# Minibinder substitutions against chloramphenicol phosphotransferase

The target is chloramphenicol phosphotransferase from Actinomycetes.

Target sequence: MPESPRPTAPDGPRPGTVPGEPLTGKIIFLNGTSSSGKSSIAAELLRILDEPWFHMPVDAFHAMRSPREVAPEELPLVLRRTWQGFHRAVAGMAAAGNNVVVDHVLSEEWRLRDCLRLFEPRNVVLVGVRCSLEELRRREQARGDRPAGLAARQLRQVHAYGPYDVECDTTTASSVDCARRIRSFLARRPFPTAFERLRAEAAPGGQPLGDRPWPPGP

Starting binder sequence: MKVEDVMIKFKLKVDEKTEEEAYGFPSEKKGVVYVISNNEDADSLLMITEGKLEDFLNGEFKPDKVIDLKIPNLKEAIEKALKLLKE

All structures and outcomes here are computed predictions rather than measurements, and real binding may differ.

## The central loop and a loop between strands

Round 1 makes D43→P in the binder's central loop, and the result is a large predicted loss. D43 rests against target S34 and V105, and its backbone hydrogen-bonds to target D59 and R146. With proline, the binder can no longer be placed on the target with confidence. Proline restricts the backbone and lacks an amide hydrogen, so it may prevent the loop from taking the shape this site needs. The starting sequence remains the working design.

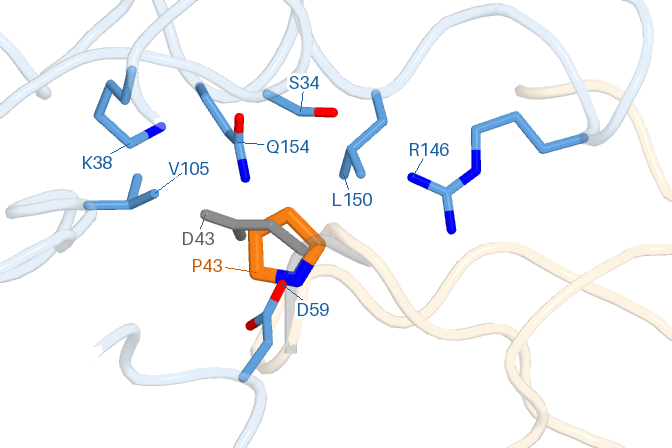
Binder D43→P with target S34, D59, V105 and R146, showing the old side chain in gray, the new one in orange and target residues in blue. Only one of the repeated predictions is pictured each time, with dashes for its possible hydrogen bonds; the text follows the consensus of the predictions, so the two can differ.

In round 2, E16→I comes out far behind in the prediction and is dropped. Binder E16 lies in the loop between the first two strands and has no consistent contact with the target, yet the variant yields no reliable binding arrangement. The contacts do not explain this, though a branched, hydrophobic side chain may suit the turn poorly.

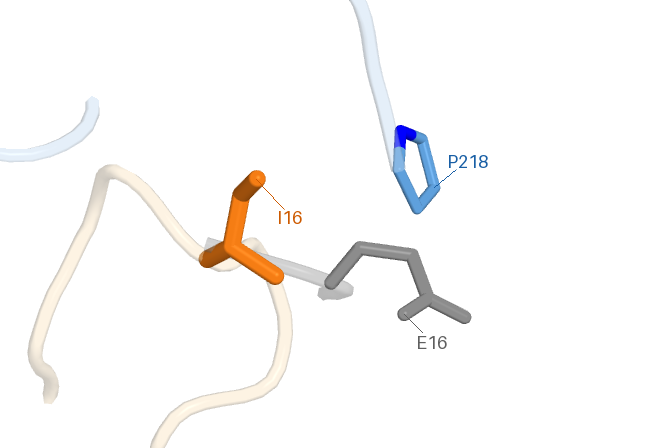
Binder E16→I, overlaid on the earlier design's pose, with target P218.

## The fifth strand and the loop after it

Round 3 brings L69→A, in the loop after the binder's fifth strand, for a large predicted gain. Leucine packs against target R65 and L75, whereas alanine only grazes them. Elsewhere, binder E20 adds packing against target R153, while binder N38 and L45 lose hydrogen bonds to target R146. One reading is that leucine crowds this edge of the interface and a methyl group lets the binder settle more comfortably. A69 enters the working design.

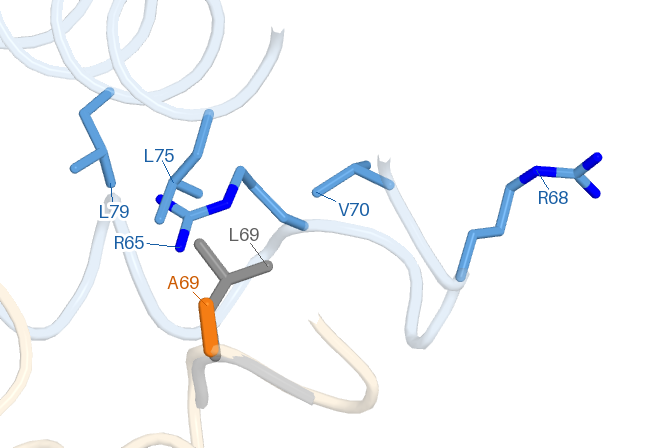
Binder L69→A with target R65, V70, L75 and L79.

The predicted effect of the neighboring K70→T, in round 4, is positive. The binder's lysine hydrogen-bonds to the backbone of target A63 and R65 and lies along both, as well as S66 and P67. Threonine keeps only the packing against R65. Nearby, binder K65 and D68 pick up contacts with target E69 and P67, respectively, although binder V14, A42 and D43 give up contacts farther away. The shorter side chain may let the fifth strand lie closer to the target's loop. T70 is carried forward alongside A69.

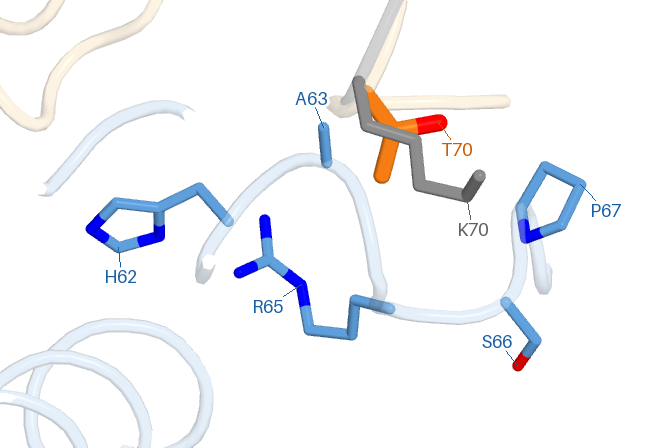
Binder K70→T with target A63, R65, S66 and P67.

Round 5 tests V66→Y in the fifth strand itself, and the predicted effect is strongly negative. Both residues form a backbone-to-backbone hydrogen bond with target V70 and sit against target V70, P72 and L75. The variant even adds contacts, including a backbone hydrogen bond between binder I67 and target E69, so the contacts do not account for the loss. The aromatic ring may simply be too large for this small hydrophobic patch. V66 stays.

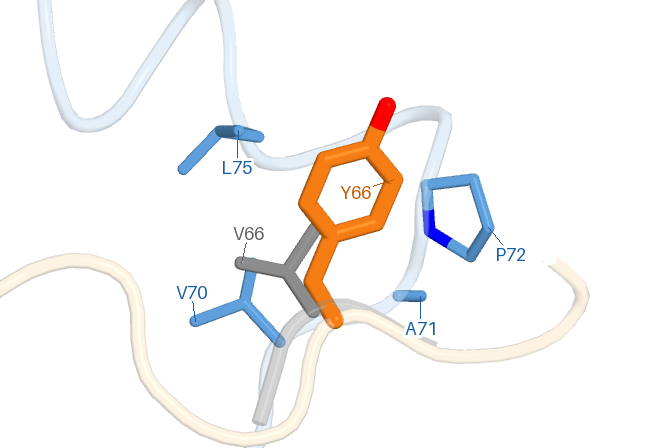
Binder V66→Y with target V70, A71, P72 and L75.

With D68→N, farther along the same strand, round 6 comes out about level in the prediction. Aspartate and asparagine both lean on target P67, and a few new contacts elsewhere, such as a salt bridge from binder D43 to target K38, bring no net advantage. Since the two side chains have nearly the same shape, the negative charge appears dispensable here. The working design keeps D68.

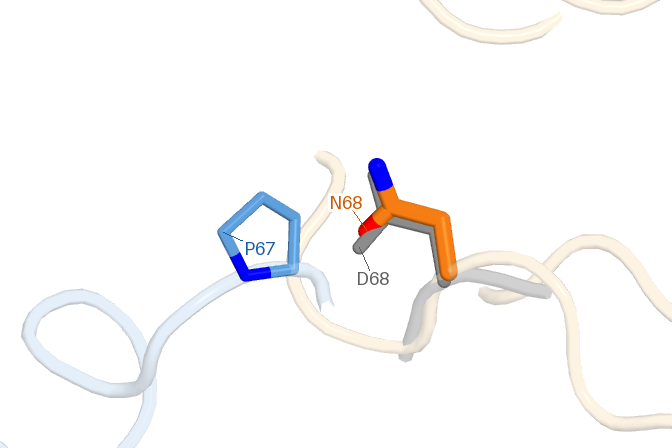
Binder D68→N with target P67.

## The central loop and the second and fourth strands

Round 7 puts N38→F into the binder's central loop, giving a predicted loss. In the working design, N38 again hydrogen-bonds to target R146, and it also bonds to the backbone of target P147 and packs against P147 and L150. Phenylalanine touches all three but makes neither hydrogen bond, and binder L46 loses its contact with target R146. Nonpolar packing seems a poor exchange for these polar links, and the substitution is set aside.

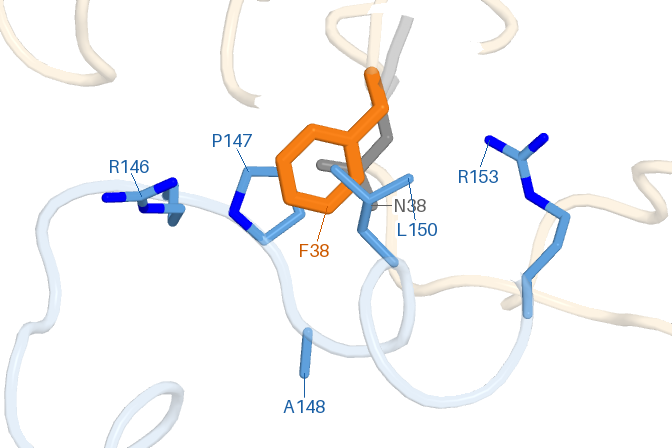
Binder N38→F with target R146, P147 and L150.

A large predicted loss follows from E20→A in round 8. On the binder's second strand, E20 lies against target G149 and R153 and forms a salt bridge with that arginine. The alanine variant has no dependable predicted position on the target. A methyl group offers neither the charge nor the reach of glutamate, which suggests that this contact helps anchor the binder. E20 is retained.

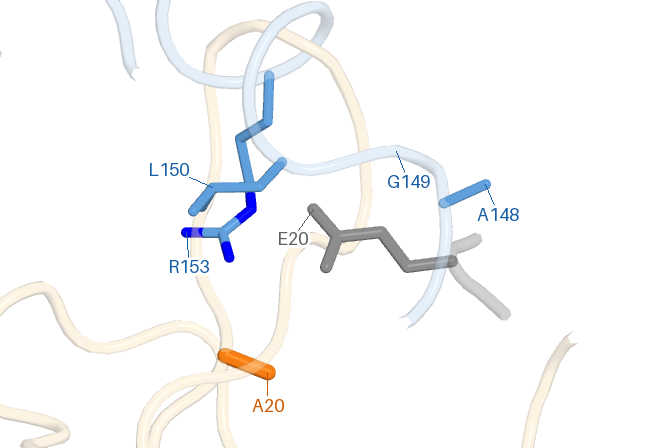
Binder E20→A, overlaid on the earlier design's pose, with target G149 and R153.

In round 9, M47→E on the binder's fourth strand comes out behind in the prediction. Both side chains make only glancing contact with target L75, and binder A42 gains packing against target H62, so the contacts offer no clear cause. A charge may be unwelcome beside the target's leucine, or methionine may support the binder's own fold. M47 remains.

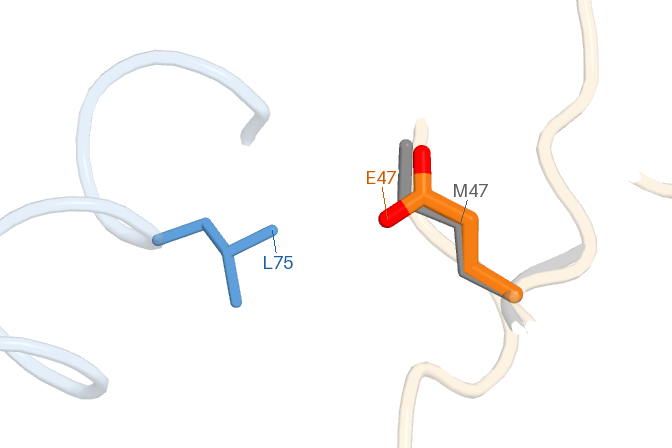
Binder M47→E with target L75.

Round 10 returns to the second strand with E20→H, and the predicted effect is negative. Histidine still packs against target R153, but the salt bridge and the contact with target G149 are gone. The loss is milder than with alanine, which fits the idea that packing against the arginine provides part of the benefit and opposite charge adds to it. The working design keeps glutamate, which supplies both.

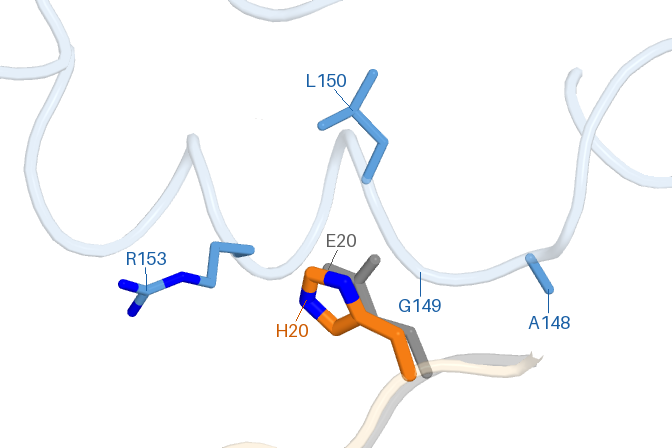
Binder E20→H with target G149 and R153.

## Around target P67 and P147

D68→L, on the binder's fifth strand, gives a predicted loss in round 11 and is not kept. Leucine meets target P67 just as aspartate does, and no other contact changes to explain the result. Given that asparagine is tolerated, the position may prefer a small polar side chain, even though its partner is a nonpolar proline ring.

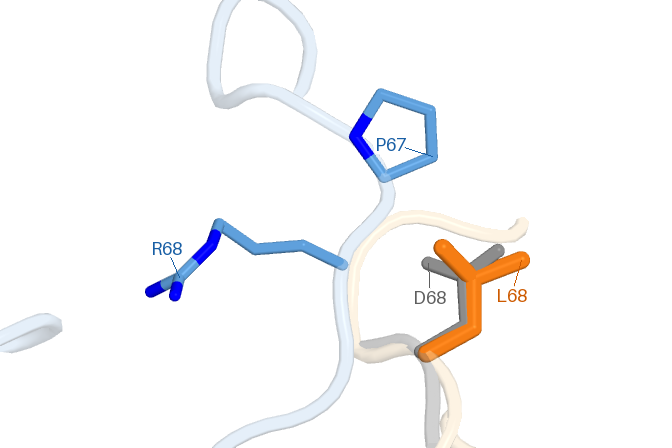
Binder D68→L with target P67 and R68.

Round 12 tries N38→Y in the central loop, which comes out behind in the prediction. Tyrosine packs against target R146, P147 and L150 and preserves a hydrogen bond to the P147 backbone. As with phenylalanine, however, the hydrogen bond to R146 disappears, along with binder L46's contact with that arginine. The bond to P147 is apparently not enough, and N38 stays.

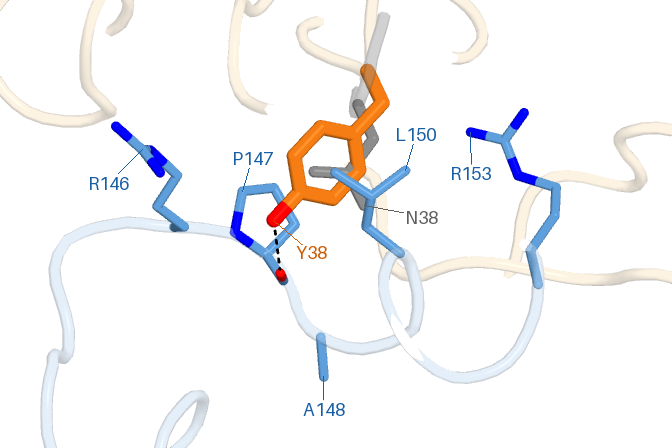
Binder N38→Y with target R146, P147 and L150.

For N38→R in round 13, the predicted effect is strongly negative. The binder's arginine keeps the bond to the backbone of target P147, packs against the same residues as the aromatic rings and reaches target S34 with a new hydrogen bond. It also replaces the hydrogen bond to target R146 with a close approach of two positive charges. That repulsion plausibly explains why it falls further behind than phenylalanine or tyrosine. The working design is unchanged.

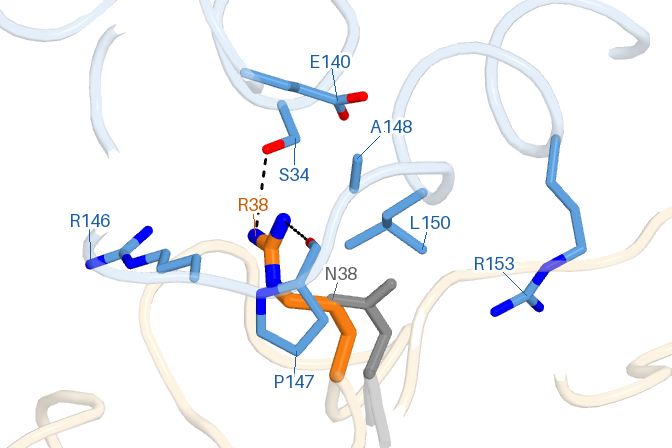
Binder N38→R with target S34, R146, P147 and L150.

## The central loop between target D59 and R146

Round 14 makes D43→G, which comes out ahead in the prediction. At this stage binder D43 hydrogen-bonds to target H62 but holds its negative charge close to target D59. Glycine has no side chain and only brushes target D59, H62, W83 and L150. Binder V14 regains its contact with target R153, and binder E40 gains a hydrogen bond to target S107, though it also nears the like-charged target E108.

Relief of the repulsion with D59 may contribute. Proline also removes the charge, however, and brings a large predicted loss in the starting design, so backbone freedom or an available amide hydrogen probably matters too. G43 joins A69 and T70 in the working design.

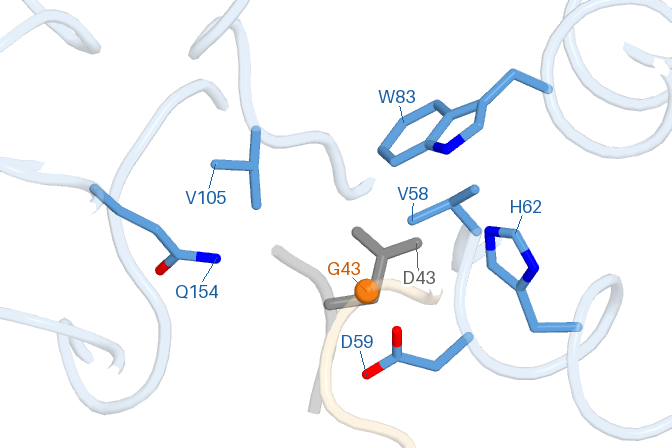
Binder D43→G with target D59, H62 and W83.

In round 15, N38→W produces a predicted loss and is discarded. Tryptophan lies against target R146, P147 and L150 without either of asparagine's hydrogen bonds, and binder E40 loses its hydrogen bond to target S107 and its salt bridge with target R111. Phenylalanine, tyrosine, arginine and tryptophan are all larger than asparagine and all lose the bond to R146, so bulk and lost hydrogen bonding cannot be separated as causes.

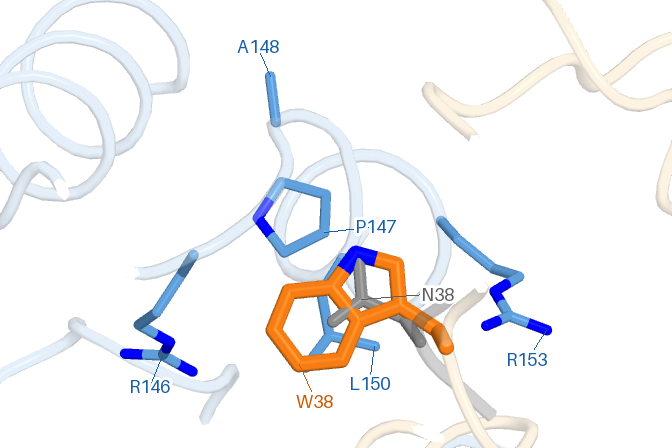
Binder N38→W with target R146, P147 and L150.

## The fifth strand at target P67

Round 16 introduces D68→V, and the variant falls far behind in the prediction. Unlike aspartate, asparagine and leucine, valine holds no steady contact with target P67. In the central loop, binder A42 and L45 also lose their packing against target L79 and A63, respectively. The result fits a preference for a small polar residue here, and valine's branching close to the backbone may add a shape mismatch. D68 is kept.

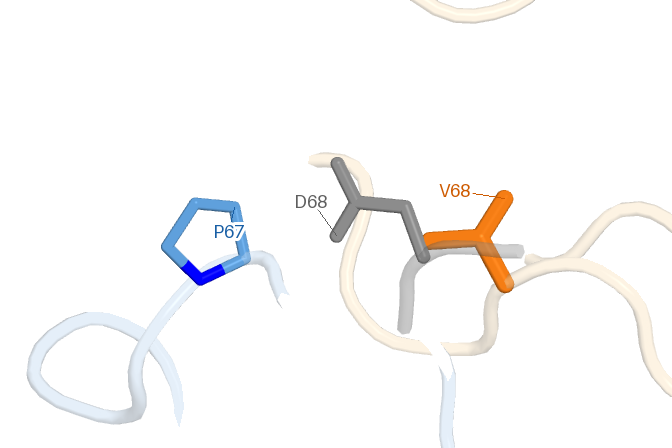
Binder D68→V with target P67.

## The whole interface

The best design carries D43→G + L69→A + K70→T. It comes out far ahead of the start in the prediction, and its interface is modelled with confidence.

Final binder sequence: MKVEDVMIKFKLKVDEKTEEEAYGFPSEKKGVVYVISNNEDAGSLLMITEGKLEDFLNGEFKPDKVIDATIPNLKEAIEKALKLLKE

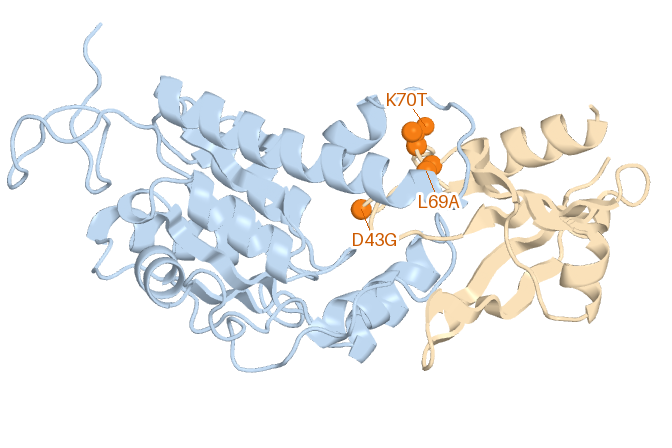
The whole final complex, with the target in pale blue, the binder in pale orange and the substitutions D43→G + L69→A + K70→T as orange spheres.

Along the target's stretch from R146 to R156, the predictions favor polar partners for the arginines. Binder position 20 does best with glutamate, pairing with target R153, and position 38 with asparagine, hydrogen-bonding to target R146 and P147. Untested contacts surround these: binder D15 and T18 engage target R156, binder E21, Y23 and L46 cover target P147, and binder L74 meets target D145.

In the binder's central loop, the predictions favor a flexible, uncharged glycine at position 43. Its untested neighbors supply polar contacts, with binder E40 and D41 forming salt bridges to target R111 and binder S44 hydrogen-bonding to target D59. Against the target's stretch from R65 to L75, compact binder side chains are preferred: valine at 66, aspartate or asparagine at 68, alanine at 69 and threonine at 70.

The predictions argue against giving the binder proline at 43, an aromatic ring or especially arginine at 38, alanine or histidine at 20, tyrosine at 66, or leucine or valine at 68. They also favor keeping binder E16 over isoleucine and M47 over glutamate, although these positions have little or no contact with the target.